Scientist: The site is a mostly helical surface where basic side chains surround exposed hydrophobic ones, with a few acids to one side. How can a binder cover the greasy parts while accommodating all that charge? The target is small ribosomal subunit protein bS20c from Pyropia yezoensis, and the binder is a nanobody.

Target sequence: MAKNLSAIKRIKTSERNRLINRKYKSVVKTLTKRCLLNIDNLESDNFNDVQSSISQVYSKIDKAVKKGAFHPNTGARKKARLARALSFAQKNRID

Starting nanobody: EVQVVESGGGLVQPGGSLRLSCAASGFGDSFSYVSVAWYRQAPGNQHERVAIIRSLGSTIYRDSVKGRFTISRDNAKNTGYLQMNSLKSEDTAVYYCATLGVVNLDDYEIGLYWGQGTQVTVSS

The two are predicted to dock like this:
Amino acid sequence: MAKNLSAIKRIKTSERNRLINRKYKSVVKTLTKRCLLNIDNLESDNFNDVQSSISQVYSKIDKAVKKGAFHPNTGARKKARLARALSFAQKNRID
Amino acid sequence: EVQVVESGGGLVQPGGSLRLSCAASGFGDSFSYVSVAWYRQAPGNQHERVAIIRSLGSTIYRDSVKGRFTISRDNAKNTGYLQMNSLKSEDTAVYYCATLGVVNLDDYEIGLYWGQGTQVTVSS
Repeated sequence: MAKNLSAIKRIKTSERNRLINRKYKSVVKTLTKRCLLNIDNLESDNFNDVQSSISQVYSKIDKAVKKGAFHPNTGARKKARLARALSFAQKNRID
Repeated sequence: EVQVVESGGGLVQPGGSLRLSCAASGFGDSFSYVSVAWYRQAPGNQHERVAIIRSLGSTIYRDSVKGRFTISRDNAKNTGYLQMNSLKSEDTAVYYCATLGVVNLDDYEIGLYWGQGTQVTVSS
């Protein structure tokens, strides 16, 4: 009886964790796409908005790593690539 | 892989018009996140940027083409365009389409990709 209840609880917990991880991965993907759009449209008068967008993605990546949705190395790689995208946009700014 | 192909060049008389196309392939959904630019190079000269259209639609033109050239894009077709009106002999050059920015949203691959160019000749 108790052993069977523990197994059922572990199955429900595993399923909940998979759903939580999928949610974090999806949100990070969505926020990253919006952030890359903002980076591509970087101007002298919207730099603070672009930086805020990057900070929002970094925060969500950190939360996703803390929840186990991403390995810490995956989180670090995603952040580094966003920083590189910003650097590229700054070097190739149109105006 | 990622390719950019220009078309629409040709021989035209002064005052004439041409429409250049820039077909991008291998970008998948990422084309909507890059800037598209047109560059040109005449013999003996350096490359110069003619126009650029950003991912959200803002545009910047070289002063010598303002009012005569119009850059546009169709993200559903992964294609950029340069409408060239009131052409002058000084517009004679090879025209190159370039994409600038992130080309792979999963890997955040970043780069500048050029086509082989299309010849525009304005001659009487």

Colleague: The structures and the changes in binding described here are all computed, not measured. Numbering runs sequentially along each chain, without an antibody scheme. At the start, the binder's CDR1 and CDR2 loops make polar contacts around target Asp40, Asn41 and Glu43, while CDR3 lies across target Leu36, Arg81, Ala85 and Phe88.

Scientist: What does the replacement Val34Ile do? This CDR1 valine only grazes target Asp40.

Colleague: It is predicted to strengthen binding and is carried forward. Isoleucine also just grazes Asp40, and binder Arg54 loses some packing against target Glu43 and Ile94, so the contacts don't explain the gain. The extra carbon may support the loop from within.

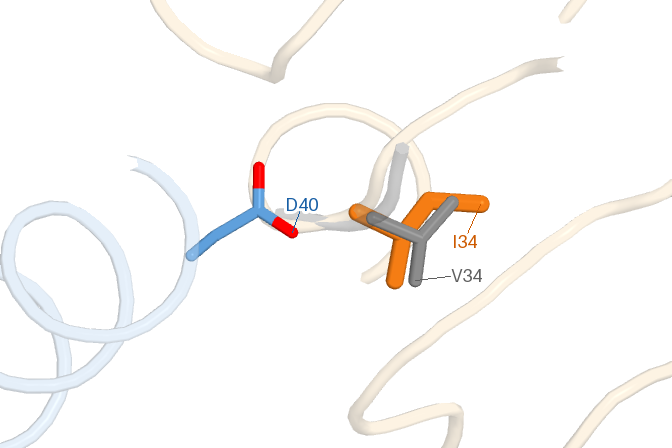
Val34Ile beside target Asp40, with the old side chain in gray, the new one in orange and the target in blue. Only one of the repeated predictions is pictured each time, with dashes for its possible hydrogen bonds; the discussion ignores those that don't recur across predictions.

Scientist: And Leu56His in CDR2? The leucine rests against target Asn41 and hydrogen-bonds to it through its backbone.

Colleague: That is predicted to weaken binding relative to the best design so far, so leucine stays. The variant cannot be placed reliably on the target. Perhaps a flat, polar ring fits this helix surface less well than an aliphatic branch.

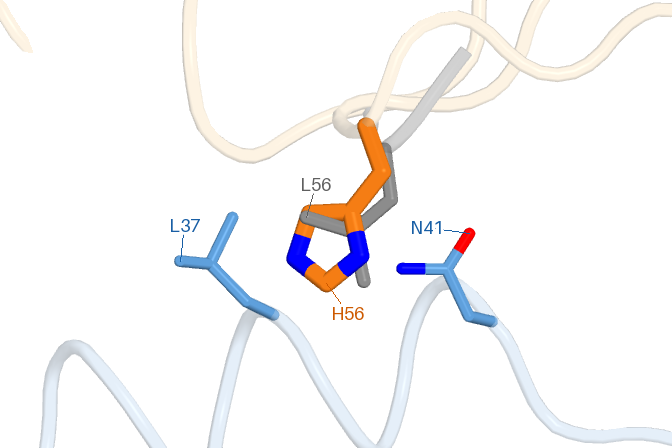
Leu56His with target Leu37 and Asn41.

Scientist: Binder Ser35 hydrogen-bonds to target Asp40 through both backbone and side chain. What about Ser35Arg?

Colleague: It is predicted to destabilize the complex greatly, and is dropped. No dependable binding geometry emerges. Arginine can pair with aspartate in principle, but it is probably too long for a place where a short hydroxyl already reaches the acid.

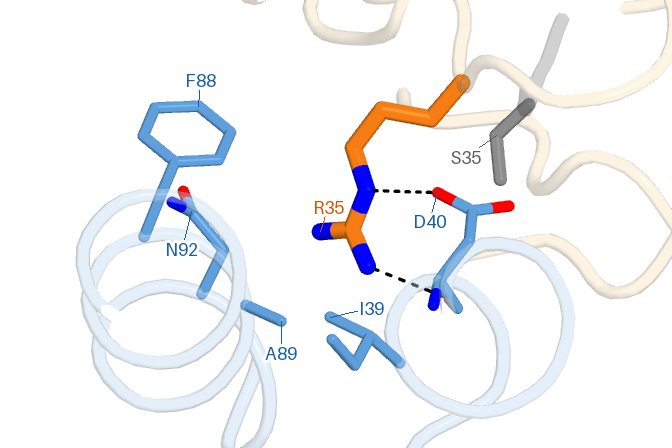
Ser35Arg with target Ile39, Asp40, Phe88, Ala89 and Asn92.

Scientist: In CDR3, Asp107 makes a backbone hydrogen bond to target Arg81. How does Asp107Trp fare?

Colleague: Predicted binding is essentially unchanged, and the replacement is not kept. The backbone bond survives, and binder Arg54 gains a hydrogen bond to the backbone of target Asn41. A contact made through the main chain can apparently tolerate a very different side chain.

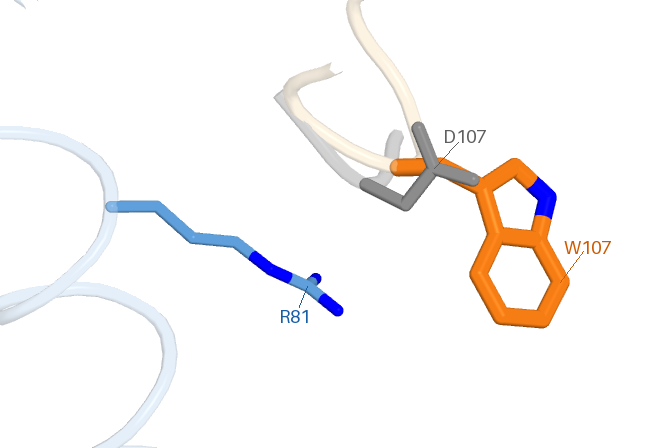
Asp107Trp with target Arg81.

Scientist: Binder Arg54 lies against target Asn41, hydrogen-bonds to the Leu42 backbone and forms a salt bridge with Glu43. What happens with Arg54Ser?

Colleague: Binding is predicted to weaken, so arginine remains. The new contacts are uncertain, but serine is uncharged and presumably too short to reach the same partners.

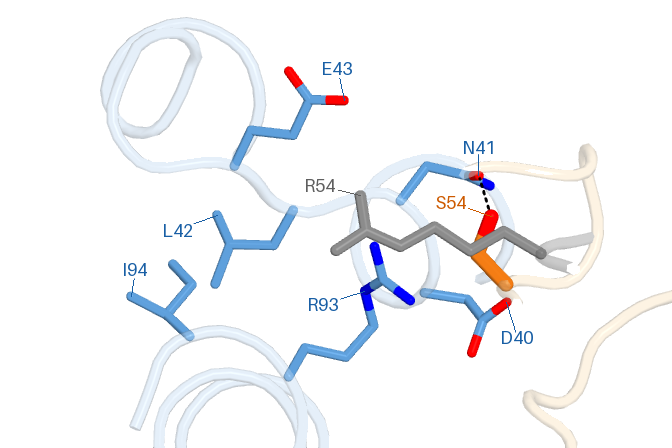
Arg54Ser with target residues including Asn41, Leu42, Glu43 and Ile94.

Scientist: What about Leu105Val, where the CDR3 leucine leans on target Lys33?

Colleague: This step is predicted to destabilize the complex and is set aside. Valine still meets Lys33 and also touches target Leu36, so there is no obvious lost contact to blame. Its branching close to the backbone may suit the loop's shape less well.

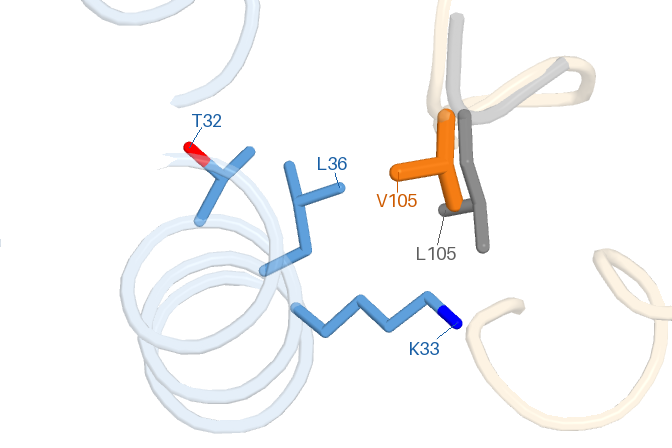
Leu105Val with target Thr32, Lys33 and Leu36.

Scientist: Back at binder Arg54, with its contacts to target Asn41, Leu42 and Glu43, what does Arg54Tyr do?

Colleague: It is predicted to weaken binding sharply, and arginine again stays. The variant's placement is unreliable. Since both a small and a large neutral residue lose, the likely requirement is a positive, hydrogen-bond-donating group on a long, flexible arm.

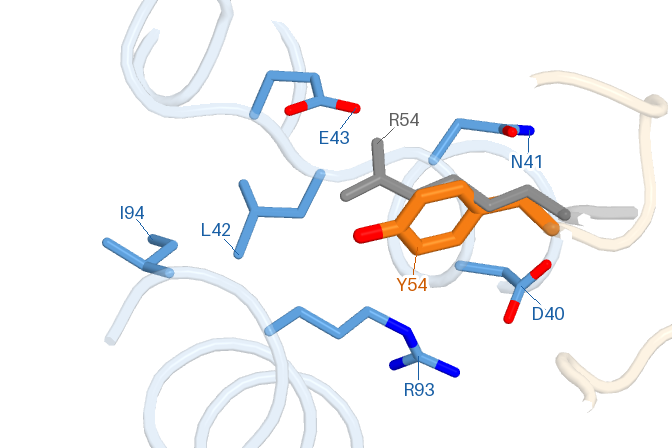
Arg54Tyr with target residues including Asn41, Leu42, Glu43 and Ile94.

Scientist: Ile110 in CDR3 sits against target Arg84, Ala85 and Phe88. And Ile110Arg?

Colleague: The complex is predicted to be less stable, so isoleucine is retained. Arginine keeps Ala85 and Phe88 but loses Arg84. Some contacts appear elsewhere, including a hydrogen bond from binder Arg49 to the backbone of target Ile94, while binder Leu56 loses its bond to target Asn41. A positive charge probably sits poorly on a hydrophobic patch bordered by arginines.

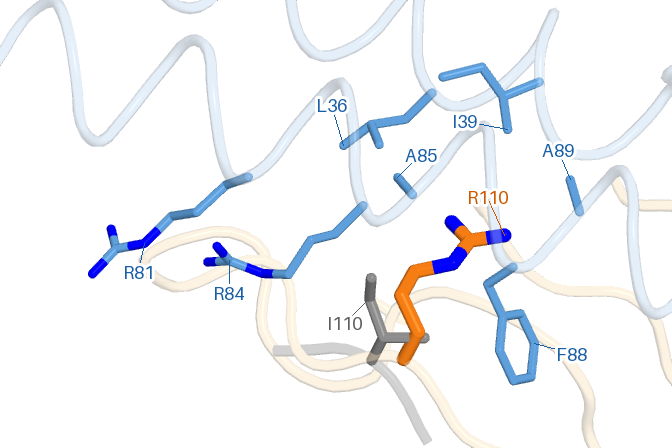
Ile110Arg with target residues including Arg81, Arg84, Ala85 and Phe88.

Scientist: Leu112, also in CDR3, has no consistent contact with the target. What comes of Leu112Ile?

Colleague: It is predicted to stabilize the complex, and joins Val34Ile in the best design so far. Isoleucine now lies against target Phe88. Moving the branch point seems to bring hydrophobic surface to the ring without adding bulk.

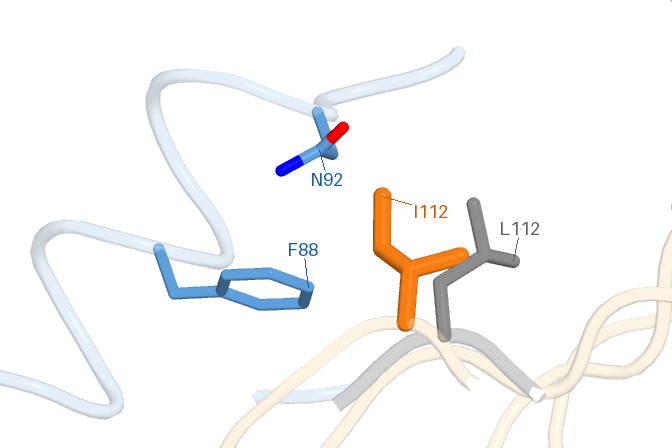
Leu112Ile with target Phe88 and Asn92.

Scientist: Binder Asp106 in CDR3 forms a salt bridge with target Lys29. What is the effect of Asp106Ser?

Colleague: Binding is predicted to stay about the same, and aspartate is left in place. Serine has no lasting target contact, while binder Arg54 and Ile60 gain packing against target Glu43 and Asp95, respectively. Either those compensate, or the bridge contributes little, as is common for exposed ion pairs.

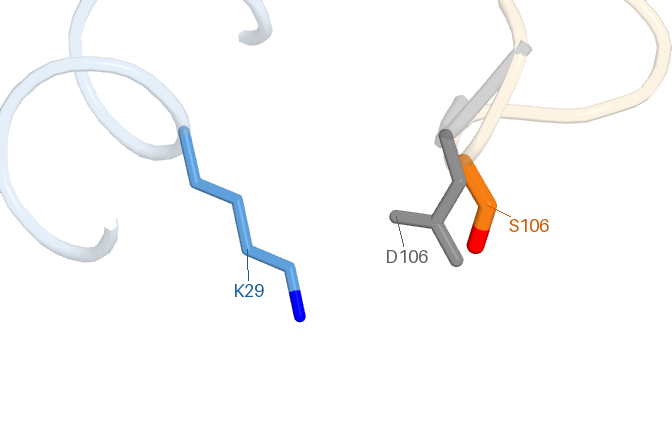
Asp106Ser with target Lys29.

Scientist: What about Leu56His on this newer background? The binder's leucine now touches target Leu37 as well as Asn41, and has its backbone bond to Asn41.

Colleague: Here it is predicted to destabilize the complex severely, and is discarded. Again there is no trustworthy arrangement to inspect. Losing hydrophobic contact with Leu37 could contribute, though the reason for the larger penalty is uncertain.

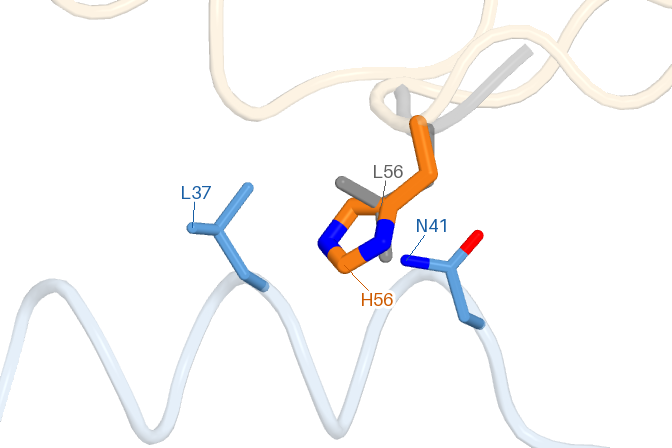
Leu56His with target Leu37 and Asn41.

Scientist: Gly111 in CDR3 just brushes target Phe88. How does Gly111Ile do?

Colleague: A large weakening of binding is predicted, so glycine stays. Isoleucine finds no regular partner on the target, and binder Leu100 loses contact with target Asn92. The loop may need glycine's backbone freedom, or lack room for a side chain.

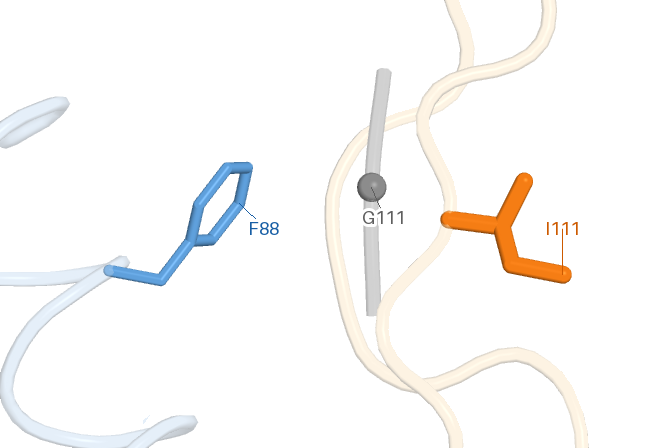
Gly111Ile with target Phe88.

Scientist: Gly101, in the same loop, also makes only glancing contact with target Phe88. And Gly101Tyr?

Colleague: That is predicted to destabilize the complex strongly and is not adopted. The variant has no well-defined position on the target. I would infer that the ring crowds the interface or distorts CDR3.

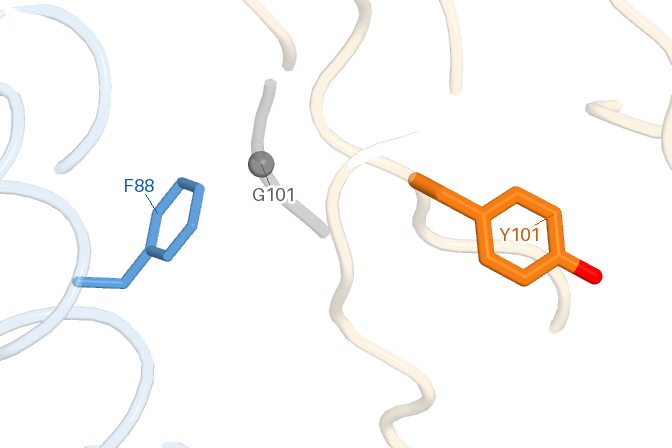
Gly101Tyr with target Phe88, the variant laid onto the earlier design's pose.

Scientist: What does Asp107Lys do, given the binder aspartate's backbone bond to target Arg81?

Colleague: It is predicted to strengthen binding, making Val34Ile + Leu112Ile + Asp107Lys the best design so far. Lysine itself hardly meets Arg81, but binder Leu105 moves from target Lys33 to Arg81 and Leu82, and binder Arg54 regains packing against target Glu43. Binder Asp106 loses its bridge to target Lys29, and binder Leu100 its contact with target Asn92. The gain plausibly comes from the loop resettling. Simply removing the acid seems insufficient, since tryptophan did that without benefit.

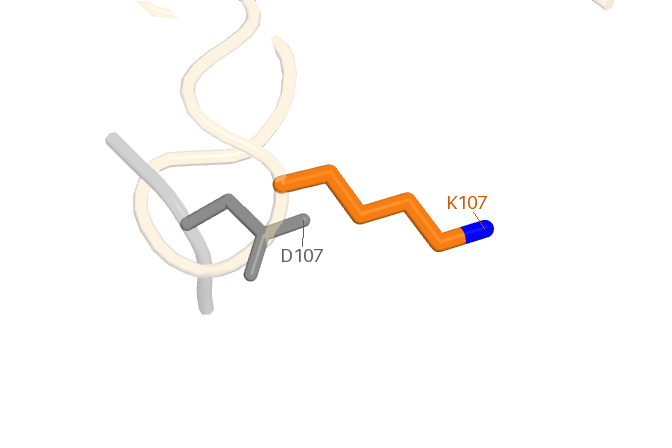
Asp107Lys, with the old binder laid onto the new pose and no target residue close enough to be drawn.

Scientist: Ile52 in CDR2 touches target Ile94. What happens with Ile52Asn?

Colleague: This step is predicted to weaken binding, so isoleucine remains. Asparagine still reaches Ile94, but binder Arg54 no longer does. A polar amide is probably a poorer partner for that hydrocarbon side chain.

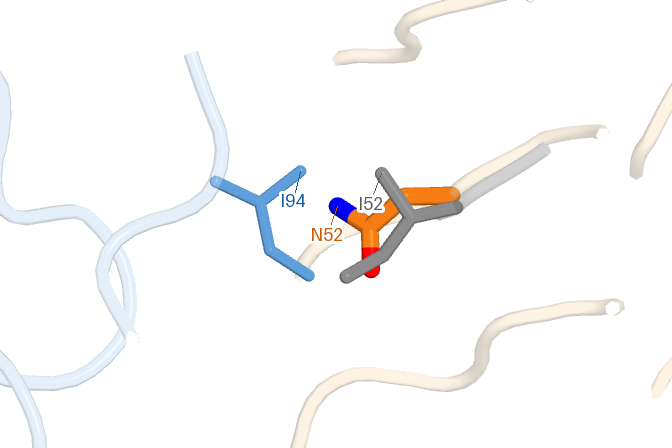
Ile52Asn with target Ile94.

Scientist: And Leu56Gln? The binder's leucine still lies against target Leu37 and Asn41, with its backbone bond to the latter.

Colleague: The complex is predicted to be much less stable, and leucine is kept. Glutamine touches both residues, with a side-chain hydrogen bond to Asn41 in place of the backbone one. Farther away, binder Leu105 loses target Arg81 and Leu82, and binder Tyr108 loses target Arg84. Together with histidine, this suggests that the position needs a nonpolar side chain, even with a hydrogen bond on offer.

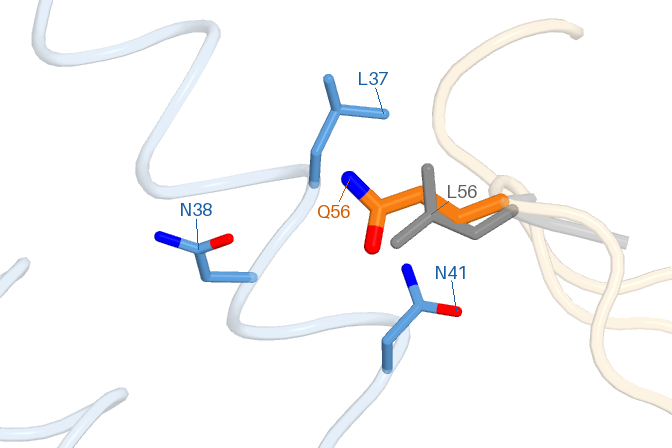
Leu56Gln with target Leu37, Asn38 and Asn41.

Scientist: What about Gly111Ser, at the binder glycine that skims target Phe88?

Colleague: It is predicted to weaken binding greatly, so glycine stays. Serine skims Phe88 too, and binder Leu100 regains target Asn92, but binder Leu105 loses target Arg81 and Leu82. Since both serine and isoleucine are so costly, the loop's shape probably depends on having no side chain here.

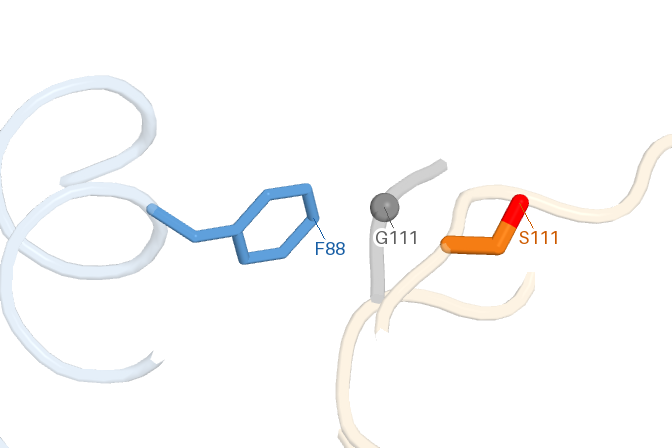
Gly111Ser with target Phe88.

Scientist: Which design comes out best overall?

Colleague: Val34Ile + Asp107Lys + Leu112Ile. It is predicted to bind far more strongly than the start, although confidence in its modelled interface is only moderate.

Final sequence: EVQVVESGGGLVQPGGSLRLSCAASGFGDSFSYISVAWYRQAPGNQHERVAIIRSLGSTIYRDSVKGRFTISRDNAKNTGYLQMNSLKSEDTAVYYCATLGVVNLDKYEIGIYWGQGTQVTVSS

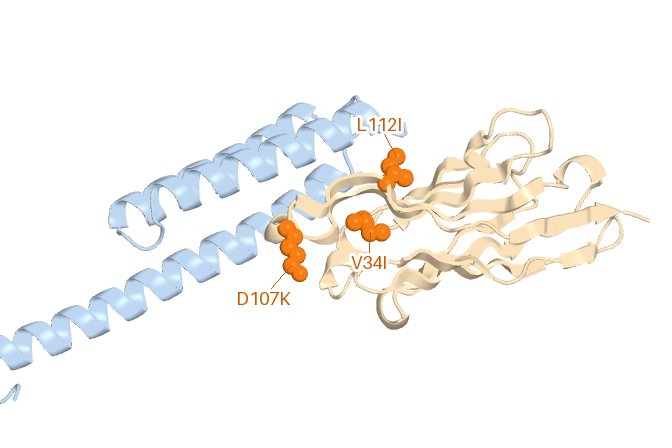
The whole final complex, with the target in pale blue, the binder in pale orange and the side chains from Val34Ile + Asp107Lys + Leu112Ile as orange spheres.

Scientist: So what does this target want from a binder?

Colleague: The predictions favor a polar anchor flanked by aliphatic contacts. The binder's short Ser35 and Ser55 hydrogen-bond to target Asp40, and its long, positive Arg54 reaches target Glu43 and the Leu42 backbone. Beside them, nonpolar binder Leu56 covers target Leu37, and binder Ile52 meets target Ile94.

In CDR3, they favor Ile110 and Ile112 against target Phe88, and Leu105 against target Arg81 and Leu82. Binder Ile34 and Lys107 are preferred despite scarcely touching the target, perhaps because they shape the loops.

They argue against arginine at binder positions 35 and 110, neutral replacements at 54, polar ones at 52 and 56, valine at 105, a bulky ring at Gly101, and even a small side chain at Gly111.